The target is a nucleoside 2-deoxyribosyltransferase from Candidatus Magasanikbacteria: MNIQFLASTKGGRELHKTYRDIVSLLETYGTVHGKHLTETSLTVHGETSLSSTAILDREIATLAHADLIVAEVTTPSLGVGYLIAIAVEKKKQVLCFYQGEHTDKLSAIIRGNDAIQLHLYKTREDIQHILETEI

The starting design is a 74-residue minibinder: QLTEDEREDALYDVAEENGVELDLNQARAILKVAVEGDEAAADELMAYYERNGLDAARLRIVRDQLVARIRANQ

Predicted complex (target, then binder):
């Protein structure tokens, strides 16, 4: 199984630790792509070697071959939302995680899409149970 | 000697002490150059942040304080 993981890079320490938990759990189901979202510091020419077109082409190619799209959507990201929309149009299974007890701050356009499997979570064990149910 | 997780926590502690919110890419890049000790890579990383309108001065302080904490635990 090929799994594409999507998340904002802006989520802070605790959410970044949660991303690692999600990826670790997903790796028990298949090959996970996107676990190092946009590492731009790998070379002396990192910015100039990572064209916006190349980044997009990579994400589209990964999405096209993915069996499952998993997104952590607690922190807003235009790029994550953009790729979710493409995944839905391609009829991919889309599983979204939102931290907390309600989704009132999540965009209505994500909340209202019946093609998206949106789940609230608080703990790693919550994530594990959701994955066991939906995969 | 600090573990990989302890170095990461030290980075976020230092960032918070200096009023810096770290993007995930910034955190990984700063941690890498601090652990490897490659001063040329560190200088290029800071120049990259400066060119892109990021607070390179504060990020440099965060990197330097992280290095100091790593060395103090060797």
């Amino acid at each position: 199984m090929n799994i594409q993981f999507l998340a904002s890079t802006k989520g802070g320490r605790e959410l970044h630790k949660t991303y690692r938990d999600i990826v670790s759990l997903l790796e028990t189901y298949g090959t996970v792509h996107g676990k190092h979202l946009t590492e731009t510091s790998l070379t002396v020419h990192g910015e100039t070697s990572l064209s916006s077109t190349a980044i997009l082409d990579r994400e589209i190619a990964t999405l096209a071959h993915a069996d499952l799209i998993v997104a952590e959507v607690t922190t807003p990201s235009l790029g994550v939302g953009y790729l979710i929309a493409i995944a839905v149009e391609k009829k991919k299974q889309v599983l979204c995680f939102y931290q907390g007890e309600h989704t009132d701050k999540l965009s209505a356009i994500i909340r209202g899409n019946d093609a998206i499997q949106l789940h609230l979570y608080k703990t790693r064990e919550d994530i594990q149970h959701i994955l066991e149910t939906e995969i | 000697q600090l573990t990989e997780d302890e170095r990461e926590d030290a980075l976020y502690d230092v960032a918070e002490e200096n009023g810096v919110e770290l993007d995930l890419n910034q955190a990984r890049a700063i941690l890498k150059v601090a652990v490897e000790g490659d001063e040329a890579a560190a200088d290029e990383l800071m120049a990259y942040y400066e060119r892109n309108g990021l607070d390179a001065a504060r990020l440099r302080i965060v990197r330097d304080q992280l290095v100091a904490r790593i060395r103090a635990n060797q």

The site combines a basic helical face of the target (Arg13, His16, Lys17, Arg20) with nearby loops. On the binder's first helix, Glu8, Asp9 and Asp13 form salt bridges with that face, while Tyr12 lies against target Arg13 and hydrogen-bonds to target His16. Binder Asp23 and Leu24 meet the target loop at Thr9 and Lys10.

All structures and binding effects here are computed, not measured. Each round alters the incumbent, the best design so far, and is compared with it. Residues belong to the binder unless marked as the target's.

## Round 1: Glu16Arg and Arg51His

What happens with Glu16Arg in helix 1 and Arg51His in helix 3?

Result: Predicted binding is weaker. Originally Glu16 grazes target Arg13 and Arg51 grazes target Glu47; the variant has no reliable pose. Arg16 may repel target Arg13, but the two substitutions cannot be judged separately.

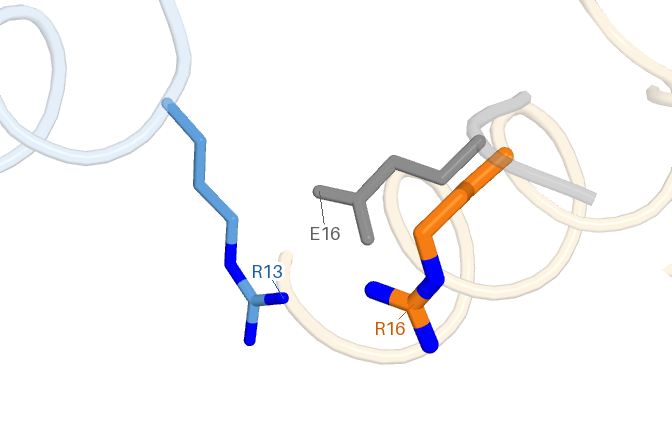
Glu16Arg beside target Arg13, with the old side chain gray, the new one orange and target residues blue. Dashes in these pictures mark polar contacts in a single prediction; a bond that most other predictions lack is treated as absent in the text.

## Round 2: Tyr12Lys

How does Tyr12Lys, in helix 1, affect binding?

Result: The variant is expected to be a much weaker binder. Tyr12 packs against target Arg13 and hydrogen-bonds to target His16, whereas lysine leaves the pose uncertain. Losing the ring and its hydroxyl probably matters, and positive charge may also suit this basic patch poorly.

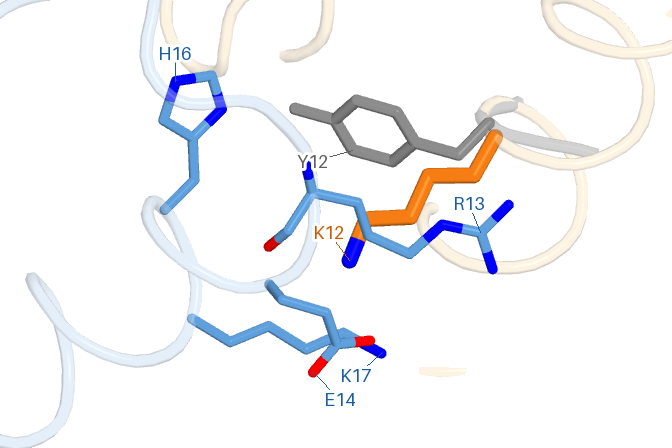
Tyr12Lys laid onto the incumbent's pose, with target Arg13, Glu14, His16 and Lys17.

## Round 3: Arg58Gly

What does Arg58Gly do in helix 4?

Result: It is predicted to be harmless, with no real gain, so the incumbent stays. Neither residue holds a lasting contact with the target. Elsewhere, Arg28 loses its hydrogen bond to target His36 at no apparent cost.

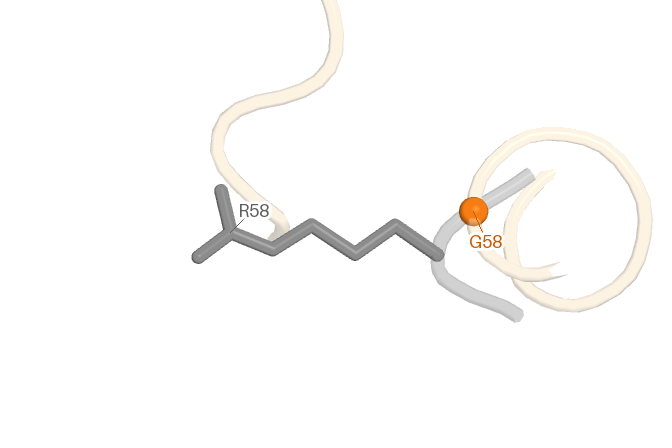
Arg58Gly, with no target residue near enough to draw.

## Round 4: Glu16Trp

What follows from Glu16Trp, in helix 1?

Result: It is predicted to destabilize the complex greatly. Glutamate only brushes target Arg13, yet with tryptophan the binder cannot be placed reliably. As in round 1, a larger residue replaces an acid, so charge or crowding could be responsible.

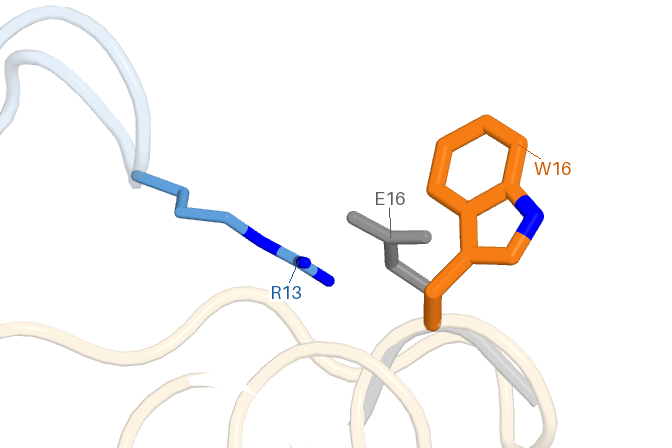
Glu16Trp laid onto the incumbent's pose, beside target Arg13.

## Round 5: Asp13Glu

How does the binder fare with Asp13Glu, in helix 1?

Result: Predicted binding is weaker. Asp13 forms a salt bridge with target Arg13, while the glutamate variant has no dependable pose. The charge is unchanged, which suggests that the extra methylene puts the carboxylate in a poorer position.

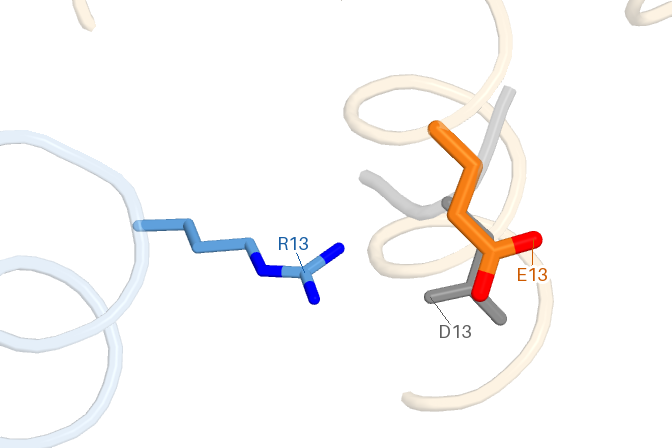
Asp13Glu beside target Arg13.

## Round 6: Tyr12His

What is the effect of Tyr12His?

Result: It is predicted to be very harmful, and the pose becomes uncertain. Histidine is aromatic and can hydrogen-bond, but it is shorter than tyrosine. It may be unable both to cover target Arg13 and to reach target His16.

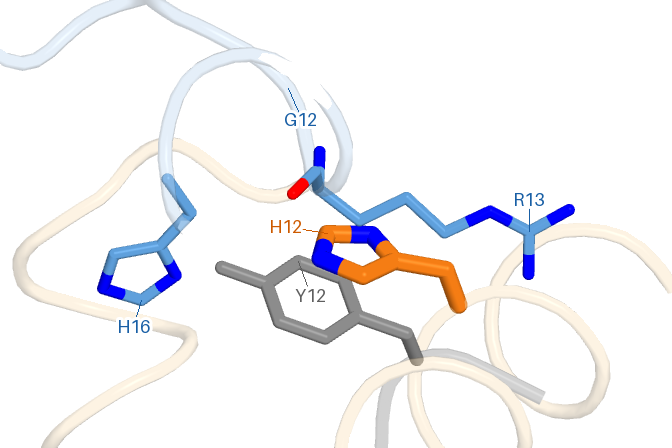
Tyr12His with target Gly12, Arg13 and His16.

## Round 7: Glu8Tyr

What does Glu8Tyr do in helix 1?

Result: Predicted binding is much stronger, and this design becomes the incumbent. Glu8's salt bridge with target Arg20 gives way to tyrosine packing against the same arginine. Asp5 also begins to pack and form a salt bridge with target Lys17, although it comes near the like-charged target Asp21.

An aromatic ring offers arginine a broad surface and can attract its positive charge. That, with the new Asp5 contact, plausibly outweighs the lost salt bridge.

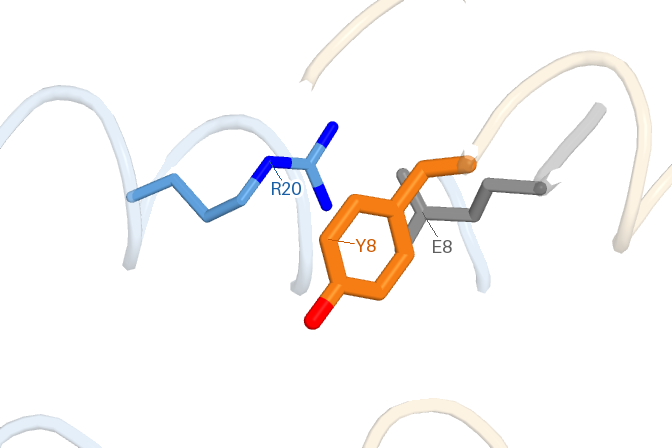
Glu8Tyr beside target Arg20.

## Round 8: Leu24Val and Ile61Ala

What happens with Leu24Val in helix 2 and Ile61Ala in helix 4?

Result: The pair is predicted to stabilize the complex, and both substitutions are carried forward. Val24 keeps leucine's backbone hydrogen bond to target Thr9 and its packing on target Thr9 and His16, and adds target Tyr19. The pose shifts, and Tyr8 takes over from Tyr12 in packing against target His16.

The shorter valine may let the binder settle more snugly. Position 61 has no regular target contact before or after, but could act through the fold, so neither substitution earns the credit alone.

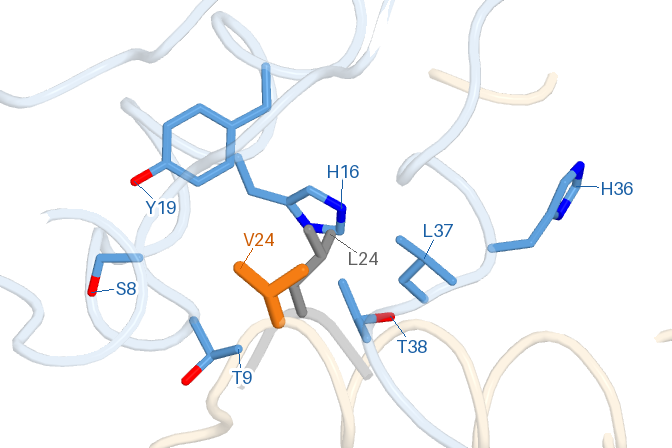
Leu24Val among target residues including Thr9, His16 and Tyr19.

## Round 9: Tyr8Trp and Ala27Ser

How do Tyr8Trp in helix 1 and Ala27Ser in helix 2 affect the complex?

Result: A much weaker binder is expected. Trp8 still packs on target Arg20 but loses target His16, and Ser27 gives up alanine's faint contact with that histidine. Asp5 leaves target Lys17, while Arg28 gains a hydrogen bond to the backbone of target Glu39. The larger ring may fit poorly, though serine could share the blame.

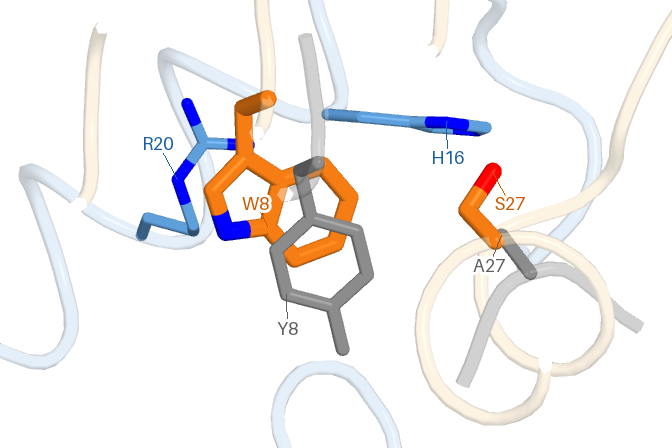
Tyr8Trp and Ala27Ser with target His16 and Arg20.

## Round 10: Asp5Gln and Asp9Glu

What comes of Asp5Gln and Asp9Glu, both in helix 1?

Result: Predicted binding is far weaker. In the incumbent, Asp5 forms salt bridges with target Lys17 and Arg20; neutral Gln5 only packs on the lysine and hydrogen-bonds to the arginine. Glu9 keeps aspartate's salt bridge and backbone hydrogen bond with target Arg13. Packing on target His16 passes from Tyr8 back to Tyr12. The lost charge is a plausible cause, but it is not tested alone.

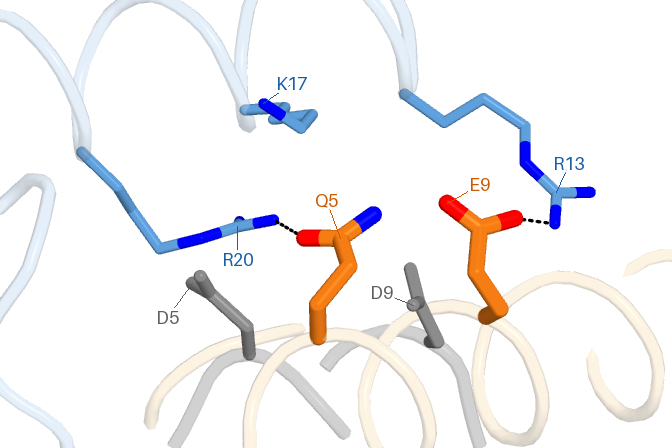
Asp5Gln and Asp9Glu with target Arg13, Lys17 and Arg20.

## Round 11: Arg58Gly

What does Arg58Gly do in the present incumbent?

Result: This time it is predicted to be harmful. Position 58 still stays clear of the target, and Asp5 merely loses its close approach to target Asp21, so the contacts do not explain the outcome. Glycine can loosen a helix, which might matter more now that Ala61 is nearby.

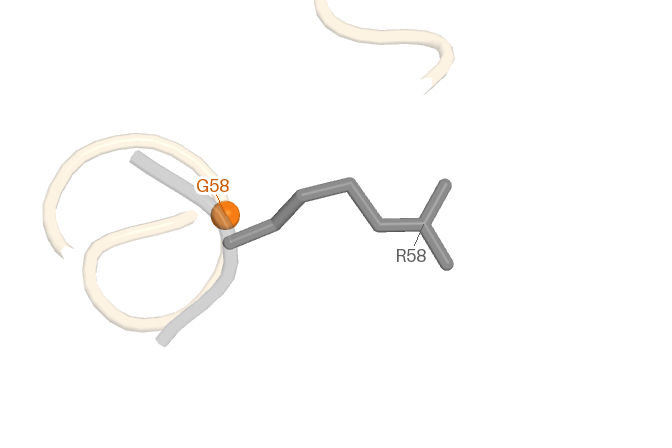
Arg58Gly, with no target residue within drawing range.

## Round 12: Asp38Leu and Arg51Glu

What happens with Asp38Leu in a loop and Arg51Glu in helix 3?

Result: Together they are predicted to destabilize the complex severely. Neither position engages the target consistently, before or after. Arg28 gains packing on target Glu39 and Leu45 on target Leu42, but these additions do not account for the loss.

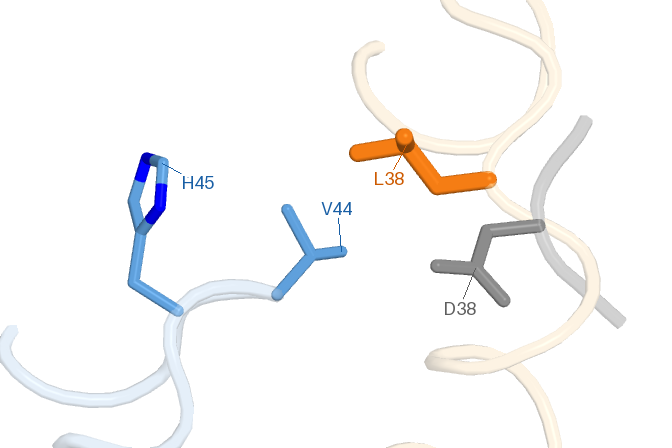
Asp38Leu near target Val44 and His45.

## Round 13: Val33Leu

How does Val33Leu, in helix 2, affect binding?

Result: The variant is expected to bind much more weakly. Neither side chain has a persistent target contact, so the interface offers no explanation. The longer leucine might disturb the binder's own packing.

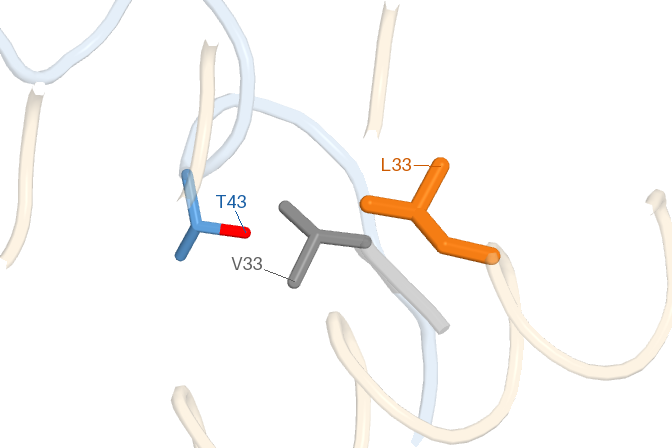
Val33Leu near target Thr43.

## Round 14: Tyr12Thr

What follows from Tyr12Thr?

Result: Predicted binding is much weaker, and no trustworthy pose emerges. Tyr12 in the incumbent still packs on target Arg13 and hydrogen-bonds to target His16. Threonine has a hydroxyl too, but probably holds it too near the backbone to do the same job.

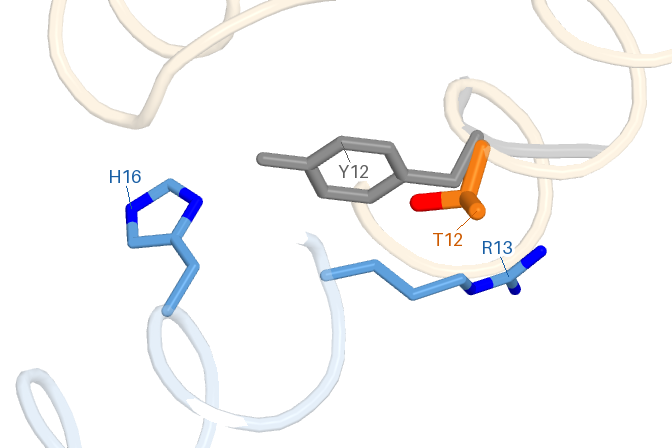
Tyr12Thr laid onto the incumbent's pose, with target Arg13 and His16.

## Round 15: Tyr12Met

And what of Tyr12Met?

Result: It is predicted to be very harmful, again leaving the pose in doubt. Methionine has length and a nonpolar surface, but neither a flat ring for target Arg13 nor a hydroxyl for target His16. Bulk alone seems insufficient.

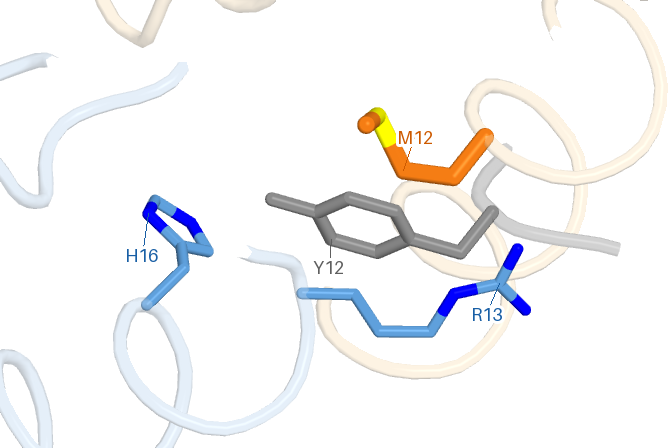
Tyr12Met with target Arg13 and His16.

## Round 16: Tyr12Glu and Asn25His

What do Tyr12Glu in helix 1 and Asn25His in helix 2 do together?

Result: A far weaker binder is expected. Like tyrosine, Glu12 packs on target Arg13 and hydrogen-bonds to target His16, but the binder adopts a different pose. Where Asn25 rests on target Thr9, His25 rests on target Gly34. Either substitution could be responsible; keeping the same partners at position 12 does not ensure the same fit.

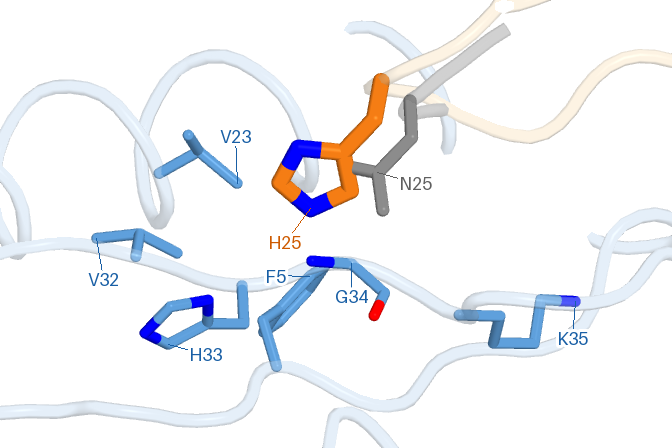
Asn25His with the old binder laid onto the new pose, near target residues including His33, Gly34 and Lys35.

The best design overall comes from round 8 and carries Glu8Tyr, Leu24Val and Ile61Ala. It has a confidently modelled interface and much stronger predicted binding than the start.

Final sequence: QLTEDERYDALYDVAEENGVELDVNQARAILKVAVEGDEAAADELMAYYERNGLDAARLRAVRDQLVARIRANQ

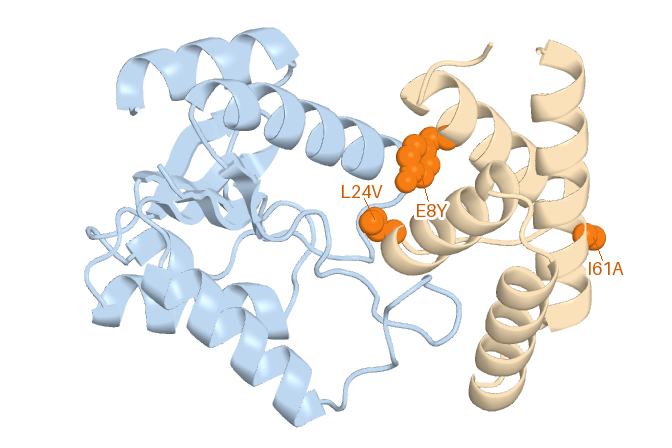
The final complex, with the target pale blue, the binder pale orange and side chains that differ from the start as orange spheres.

The predictions favor a first helix that meets the target's basic face with both acids and aromatic rings. Asp9, Asp13 and Glu16 form salt bridges with target Arg13, and Asp5 with target Lys17 and Arg20. Tyr8 packs on target His16 and Arg20, and Tyr12 bridges target Arg13 and His16. Every variant replacing Tyr12 is predicted to bind far more weakly.

Beside the target's Thr9 loop, the favored design pairs acidic Asp23 with target Lys10 and rests Asn25 on target Thr9. Compact, nonpolar Val24 bonds through its backbone to target Thr9 and packs against target Thr9, His16 and Tyr19. Further along, Lys32 packs on target Val44.

The predictions argue against lengthening Asp13 or putting tryptophan at position 16. On the less direct evidence of paired substitutions, they also discourage neutralizing Asp5, enlarging Tyr8 or making position 16 positive. Even positions without steady target contacts, such as 33 and 58, can be costly to change.